Engineer: The target is a Tubby C 2 family protein from Enterococcaceae.

Target sequence: MSEFFIQEQQLSNITRTIVKDEDGKSLFLLVGRWGTRGDALTLYAMSGELVASIKQTSFAFGTRFELYKGFEKVGVLRKILHLNSDFYYIQHLHWTVLGDIKNHQYSIYQVNHKVMDMNKATLFSGDYFSLNVSNDEDAPLCICVAAVLDYWLYNKKKNATRKPIIGWGTC

Starting minibinder: GLEEILEEVKENPDLSKEEILELIEEAIEEAKKEKNKKIYDMLSEFREHIVKSDDFDKQDIRAMAIEFFARALKIKKEQRQ

Modelled complex:
Amino acid sequence: MSEFFIQEQQLSNITRTIVKDEDGKSLFLLVGRWGTRGDALTLYAMSGELVASIKQTSFAFGTRFELYKGFEKVGVLRKILHLNSDFYYIQHLHWTVLGDIKNHQYSIYQVNHKVMDMNKATLFSGDYFSLNVSNDEDAPLCICVAAVLDYWLYNKKKNATRKPIIGWGTC
Amino acid sequence: GLEEILEEVKENPDLSKEEILELIEEAIEEAKKEKNKKIYDMLSEFREHIVKSDDFDKQDIRAMAIEFFARALKIKKEQRQ
């Protein structure tokens, strides 16, 4: 089980983020555009090698994404329910996403096995999302899923603005 | 109850899609008899999505059912507190 850290993203339809280990070492670069059909997030090793990606393939916002390991399609992320917390399922991998996704407290299960836990963490350098991944070979796909769930599906519910309120008197 | 239904799905990996749907319907009926709207609505929506989508196989349905039954049990535990 290894821990991966992604810095909390700002409100934007363009992403460029470094994924770090628990020692602060840069492991991956997550890059892409999100929001519409055909958009993708791609994860690169620091060497520049493409490791994984996730692509929005539905016209309806947030209903279907294709997951790739390298250039091979390995799964399809589907929105299943809209209740107190959304449930997502990843076909071919048989992964189920459960929990409080909006508050970054959720898990991924493969039947009787935990694949990943997501939690918020506060470090000296700011706020991070902590991904505890049971099997390191699953980490690239877990990172892509977590990024999509945070950036694309719940981003508009993060209505906090970073606008400075200076000079006009905040009145 | 829901505990026995969950165990049956876990202990029988070879259940057919139809057999799993019957177990989901059993759980929905139990929630209806108990007047548990939260569980009834969740499991009914789950069933509707499975039935309307032709691209879920029995392993997909089993994987999701296990997690939805586990969620239903957690809801009942929270309601008793």

Analyst: All structures and outcomes here are predictions from a model, and none has been tested experimentally.

Engineer: Could the first step, E to N at position 67, cost the binder some of its grip?

Analyst: No, the predicted grip tightens, and this becomes the baseline. On binder helix 4, glutamate rests against target T96, L98 and Y109. Asparagine gives up Y109 but hydrogen-bonds to T96 and the V111 backbone, while binder A63 gains contact with V111. The shorter side chain may fit better here.

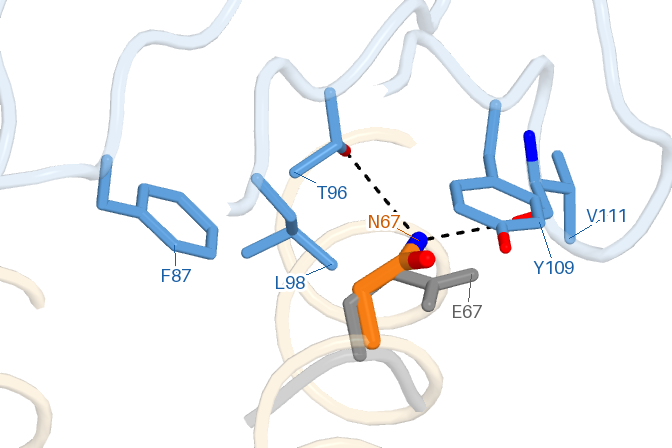
E to N at position 67, with the old side chain gray, the new one orange, and target residues including T96, L98 and V111 blue. Only one of the repeated predictions is pictured each time, with dashes for its possible hydrogen bonds; only those that persist from model to model count as bonds in the text.

Engineer: Does A to T at position 63 weaken the interaction?

Analyst: Yes, the modelled interaction weakens, so alanine stays. Either residue on helix 4 meets target Y89 and V111. Binder Q59 and R71 gain contacts to no net benefit, suggesting that a branched side chain fits poorly.

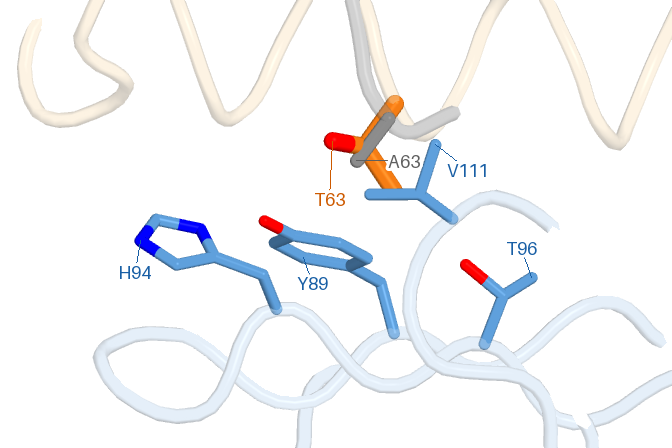
A to T at position 63, beside target Y89 and V111.

Engineer: Briefly, how do A to Y at position 63 and N to V at position 67 change binding?

Analyst: They erode predicted binding and are dropped. Tyrosine touches target H94 instead of Y89, while valine reaches target F87 but loses the hydrogen bonds to T96 and V111. Either change could be responsible.

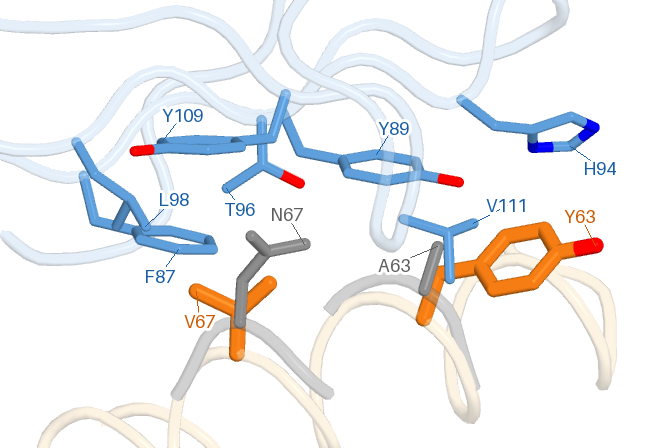
A to Y at position 63 and N to V at position 67, near target H94, T96 and V111.

Engineer: Do E to V at position 45 and D to W at position 60 make the association less stable?

Analyst: Yes, far less stable in the prediction, with no reliable bound arrangement. The baseline stands. In it, E45 on binder helix 3 hydrogen-bonds to the backbone of target H82 and L83, and D60 on helix 4 to target Y89 and H94. Neither new side chain can accept such bonds, which may explain the loss.

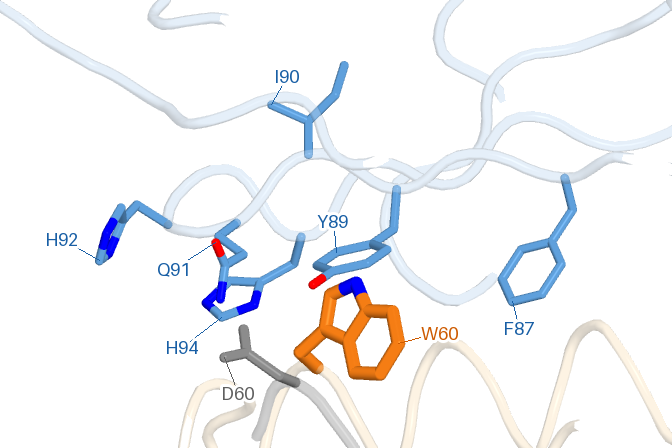
D to W at position 60, near target Y89, Q91 and H94.

Engineer: What does F to M at position 68 do to the strength of the complex?

Analyst: It is predicted to strengthen it, and joins the baseline. Both helix 4 residues lie against target L81 and F87, but flexible methionine may settle better on this hydrophobic patch. Binder F46 also gains contact with target I80, and binder R71 hydrogen-bonds to the target's D86 backbone.

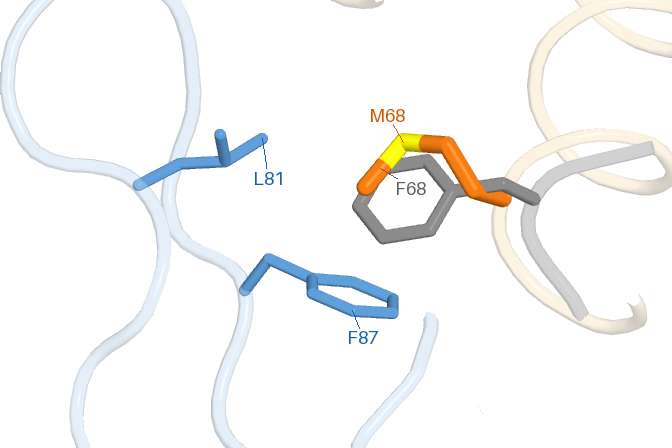
F to M at position 68, beside target L81 and F87.

Engineer: Could H to E at position 49, with I to V at position 61, loosen the grip?

Analyst: No, the computed grip tightens, and both carry forward. Position 49 on helix 3 still touches target I80 but loses its hydrogen bond to that backbone. Position 61 has no lasting target contact either way. The contacts don't explain the gain.

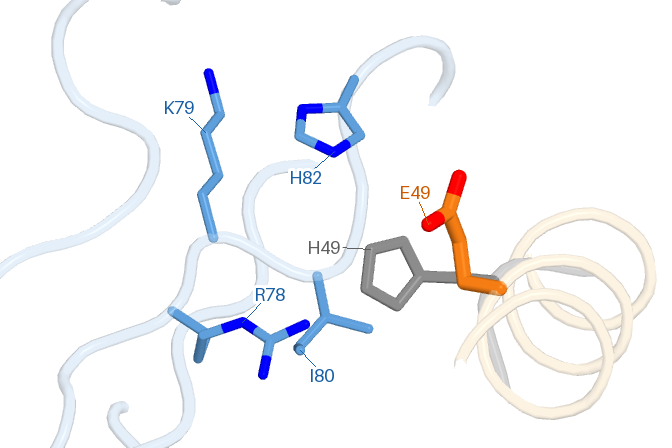
H to E at position 49, near target R78, K79 and I80.

Engineer: On this baseline, does A to T at position 63 weaken the interaction?

Analyst: Yes, the predicted interaction weakens again, and alanine remains. Threonine keeps target Y89 but loses V111, and binder N67 loses its hydrogen bonds and its contact with target L98. The extra bulk seems to unsettle a neighbour one helical turn away, despite new contacts elsewhere.

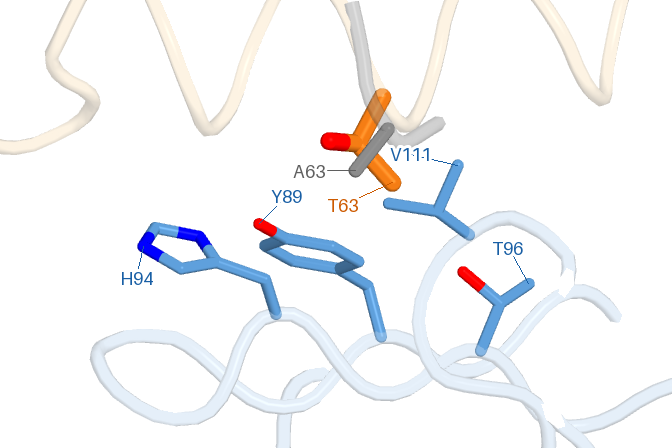
A to T at position 63, with target Y89, T96 and V111.

Engineer: How do D to Y at position 60 and A to I at position 63 affect binding?

Analyst: They sharply erode modelled binding and are discarded. The binder has no dependable placement. Both put larger side chains where the baseline meets target Y89, and aspartate's hydrogen-bonding carboxylate disappears, but their effects can't be separated.

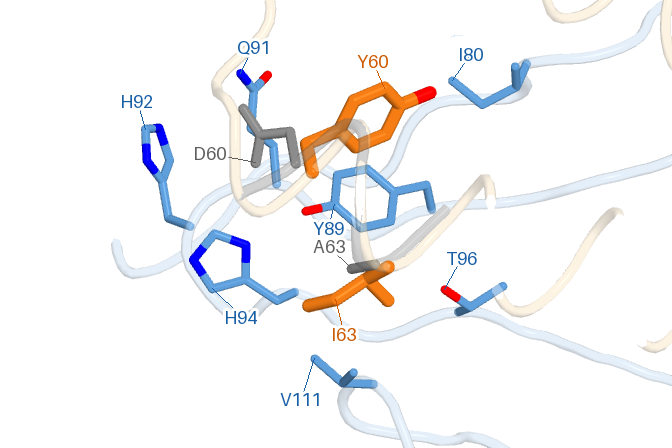
D to Y at position 60 and A to I at position 63, overlaid on the earlier design's pose near target Y89, H94 and V111.

Engineer: Do K to E at position 10 and R to L at position 71 destabilize the association?

Analyst: No, it is predicted to become more stable, making this the baseline. Position 10 on helix 1 only grazes target N112, before and after. Position 71 on helix 4 trades its bond to the target's D86 backbone for faint contact with F87 and L98. Both changes remove positive charge, which might matter, but the contacts offer no clear cause.

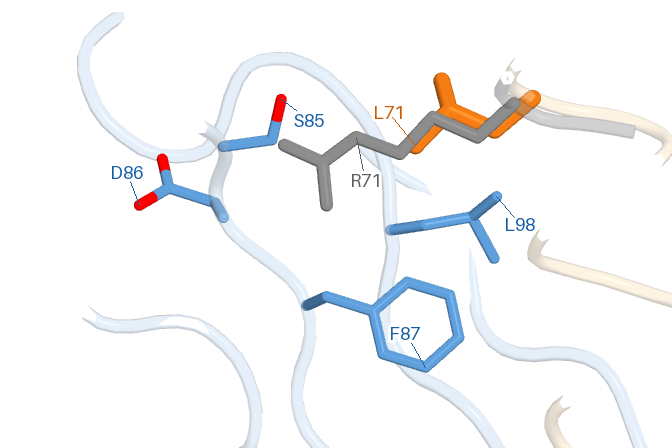
R to L at position 71, near target D86, F87 and L98.

Engineer: What do E to G at position 10 and D to L at position 60 do to the complex's strength?

Analyst: They weaken it greatly in the model, leaving no credible docking, so neither is kept. Leucine cannot reproduce aspartate's hydrogen bonds to target Y89 and H94, and glycine may destabilize helix 1. Replacing binder D60 is the common thread in the severe losses so far, though never in isolation.

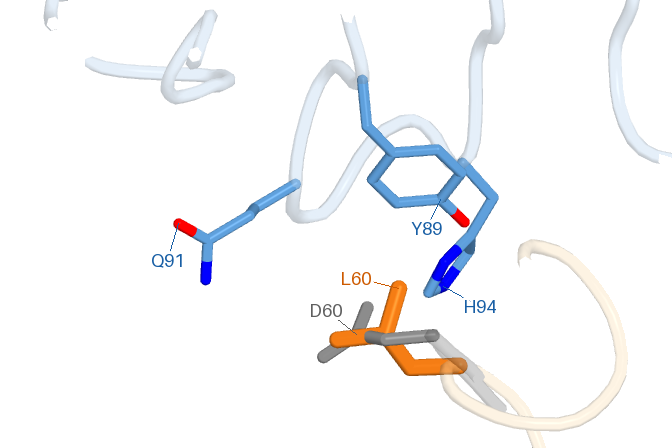
D to L at position 60, beside target Y89, Q91 and H94.

Engineer: Could E to A at position 49 and D to N at position 55 cost some grip?

Analyst: No, the expected grip stays about the same, and the baseline is unchanged. Alanine only brushes target I80. In the binder's loop, asparagine loses the salt bridge to target R78 but keeps the backbone hydrogen bond to Q91. That salt bridge looks dispensable here.

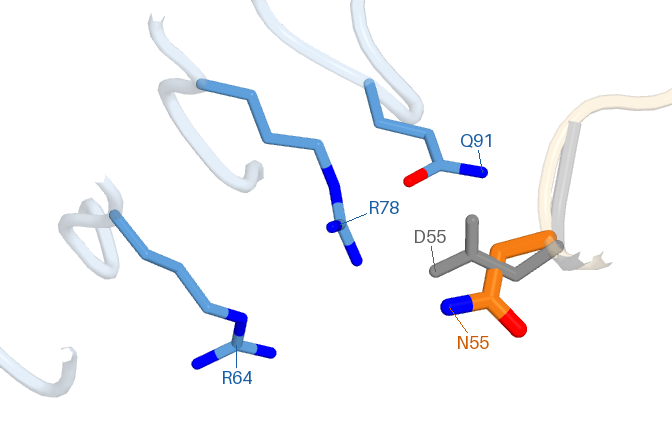
D to N at position 55, near target R64, R78 and Q91.

Engineer: Does A to E at position 63 weaken the interaction?

Analyst: Yes, the computed interaction weakens, so the change is dropped. Glutamate adds contact with target H94 and a hydrogen bond to the V111 backbone, while binder N67 loses its own bond there. The longer side chain may compete with its neighbour.

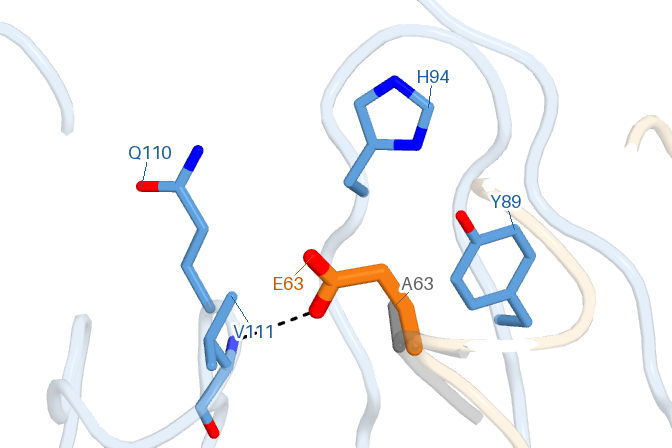
A to E at position 63, beside target Y89, H94 and V111.

Engineer: How does M to E at position 68 change binding?

Analyst: It severely erodes predicted binding, and methionine stays. No trustworthy bound structure emerges. The likely reason is the cost of burying a charge against target L81 and F87.

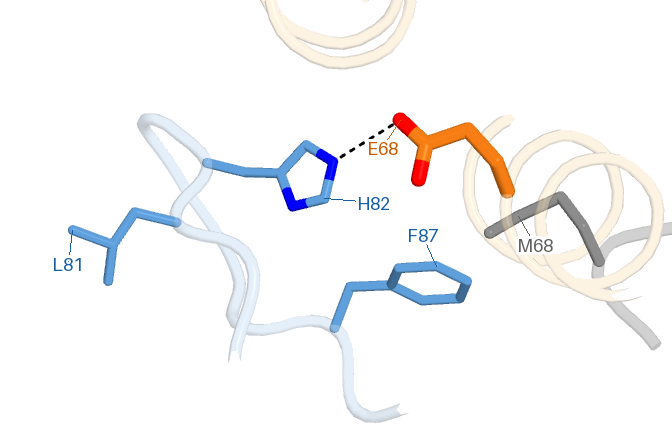
M to E at position 68, near target L81, H82 and F87.

Engineer: Do P to A at position 13 and N to D at position 67 make the association less stable?

Analyst: No, modelled stability is about the same, and the baseline holds. Position 13, in a binder loop, makes no persistent target contact. Aspartate keeps the hydrogen bonds to target T96 and V111 and adds one to the N112 backbone, but leaves F87 and L98. Binder A63 loses its contacts while E10, M42 and I66 gain some, so the effects may cancel.

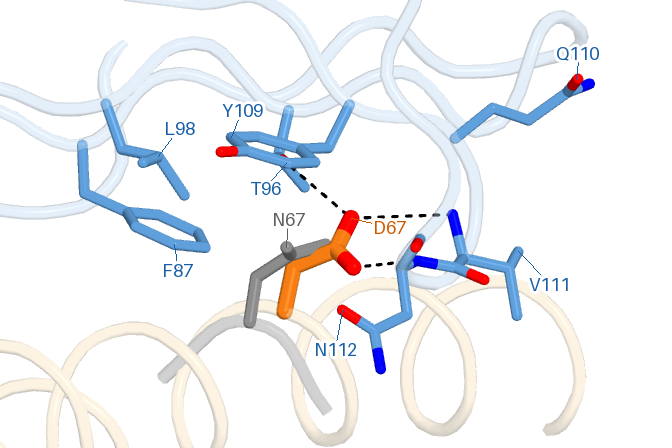
N to D at position 67, near target T96, V111 and N112.

Engineer: What do E to W at position 49 and M to E at position 68 do to the complex?

Analyst: They are predicted to weaken it greatly, with no convincing placement, and both are discarded. Glutamate at 68 does that alone, so this step says little about tryptophan beside target I80.

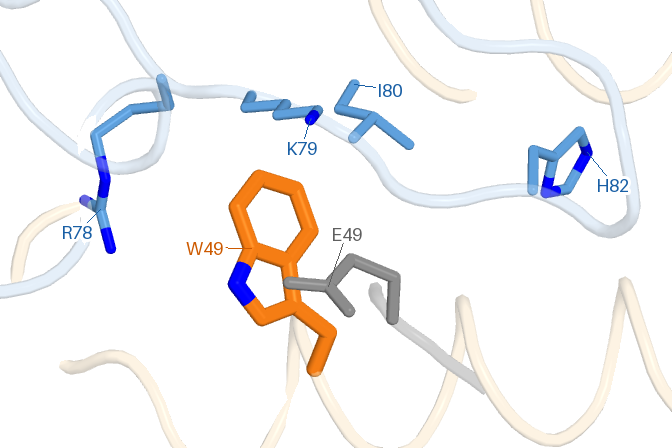
E to W at position 49, near target K79, I80 and H82.

Engineer: Could N to L at position 67 cost the binder some grip?

Analyst: No, the predicted grip is much as before, and asparagine stays. Leucine loses the hydrogen bonds but nestles among target F87, T96, L98, Y109 and V111. Hydrophobic contact from a similarly sized side chain apparently compensates.

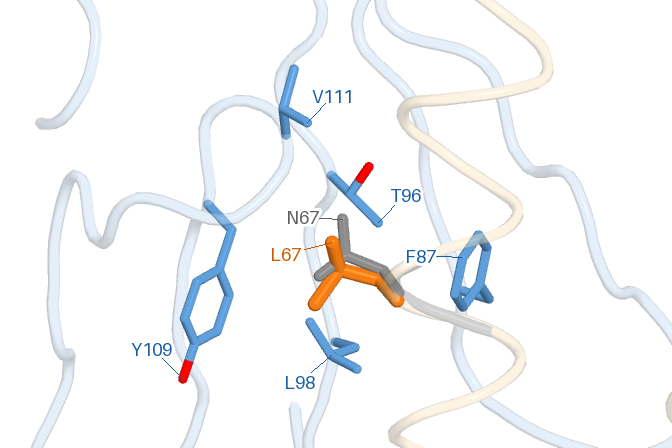
N to L at position 67, among target F87, L98, Y109 and V111.

Engineer: Do N to W at position 67 and M to L at position 68 weaken the interaction?

Analyst: Yes, it weakens in the model, so neither carries forward. Tryptophan reaches target Y109 but loses the hydrogen bond to T96, leucine only skims target L81 and F87, and binder A63 loses target V111. Crowding at 67 or poorer reach at 68 could be responsible.

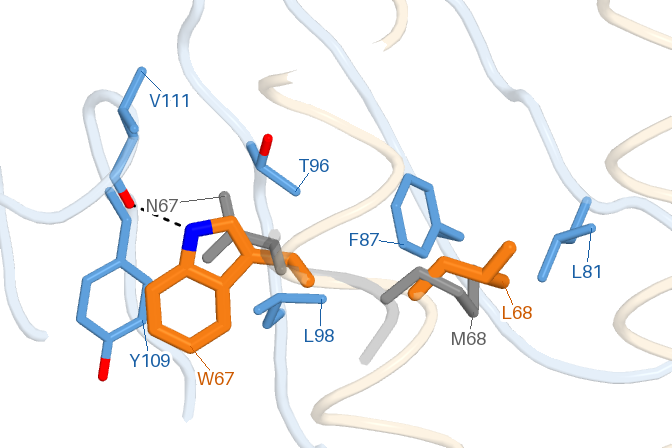
N to W at position 67 and M to L at position 68, near target L81, F87 and Y109.

Engineer: How do D to E at position 41 and M to F at position 68 change binding?

Analyst: They erode predicted binding, and the baseline stands. Position 41 on helix 3 loses its backbone hydrogen bond to target N84, while phenylalanine still meets L81 and F87. The earlier single change favors methionine over phenylalanine, but position 41 may contribute too.

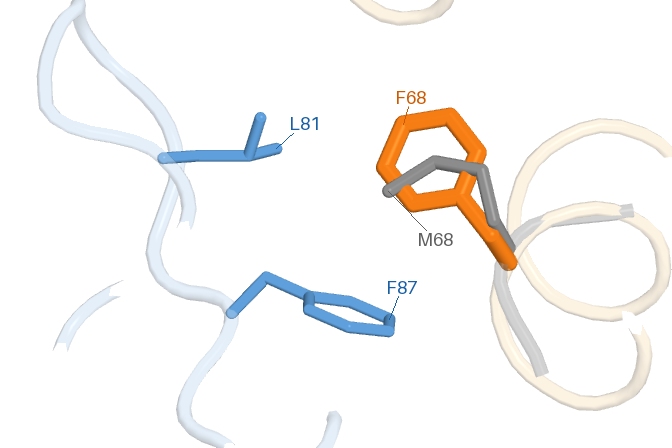
M to F at position 68, beside target L81 and F87.

Engineer: Which design is best overall?

Analyst: The current baseline, predicted to bind far better than the start. It carries K to E at position 10, H to E at position 49, I to V at position 61, E to N at position 67, F to M at position 68 and R to L at position 71.

Final sequence: GLEEILEEVEENPDLSKEEILELIEEAIEEAKKEKNKKIYDMLSEFREEIVKSDDFDKQDVRAMAINMFALALKIKKEQRQ

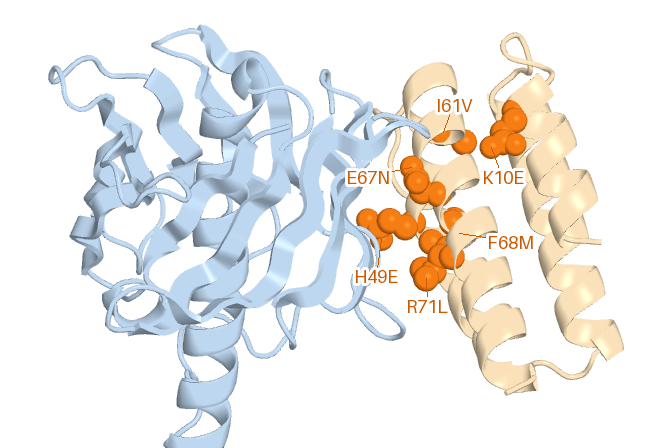
The whole final complex, with the target pale blue, the binder pale orange, and side chains that differ from the start as orange spheres.

Engineer: What does this target want from a binder?

Analyst: The predictions favor an interface carried by binder helices 3 and 4 and the loop between them. On helix 4, they favor aspartate at 60 to hydrogen-bond with target Y89 and H94, small alanine at 63 against Y89 and V111, and flexible, hydrophobic methionine at 68 against L81 and F87. Position 67 suits a medium-sized side chain, with asparagine, leucine and apparently aspartate doing about equally well.

Binder F46, E49, F56 and M64 surround target I80, and binder M42 meets target L81. Binder D41 and E45 hydrogen-bond to the target loop spanning H82 to N84, and the backbone of binder D55 to target Q91. None of these positions is varied alone, so their needs are less certain.

The predictions argue against enlarging position 63, putting glutamate at 68 and, on the evidence of paired changes, replacing D60 with a hydrophobic or aromatic residue. Extra contacts alone do not reliably improve predicted binding.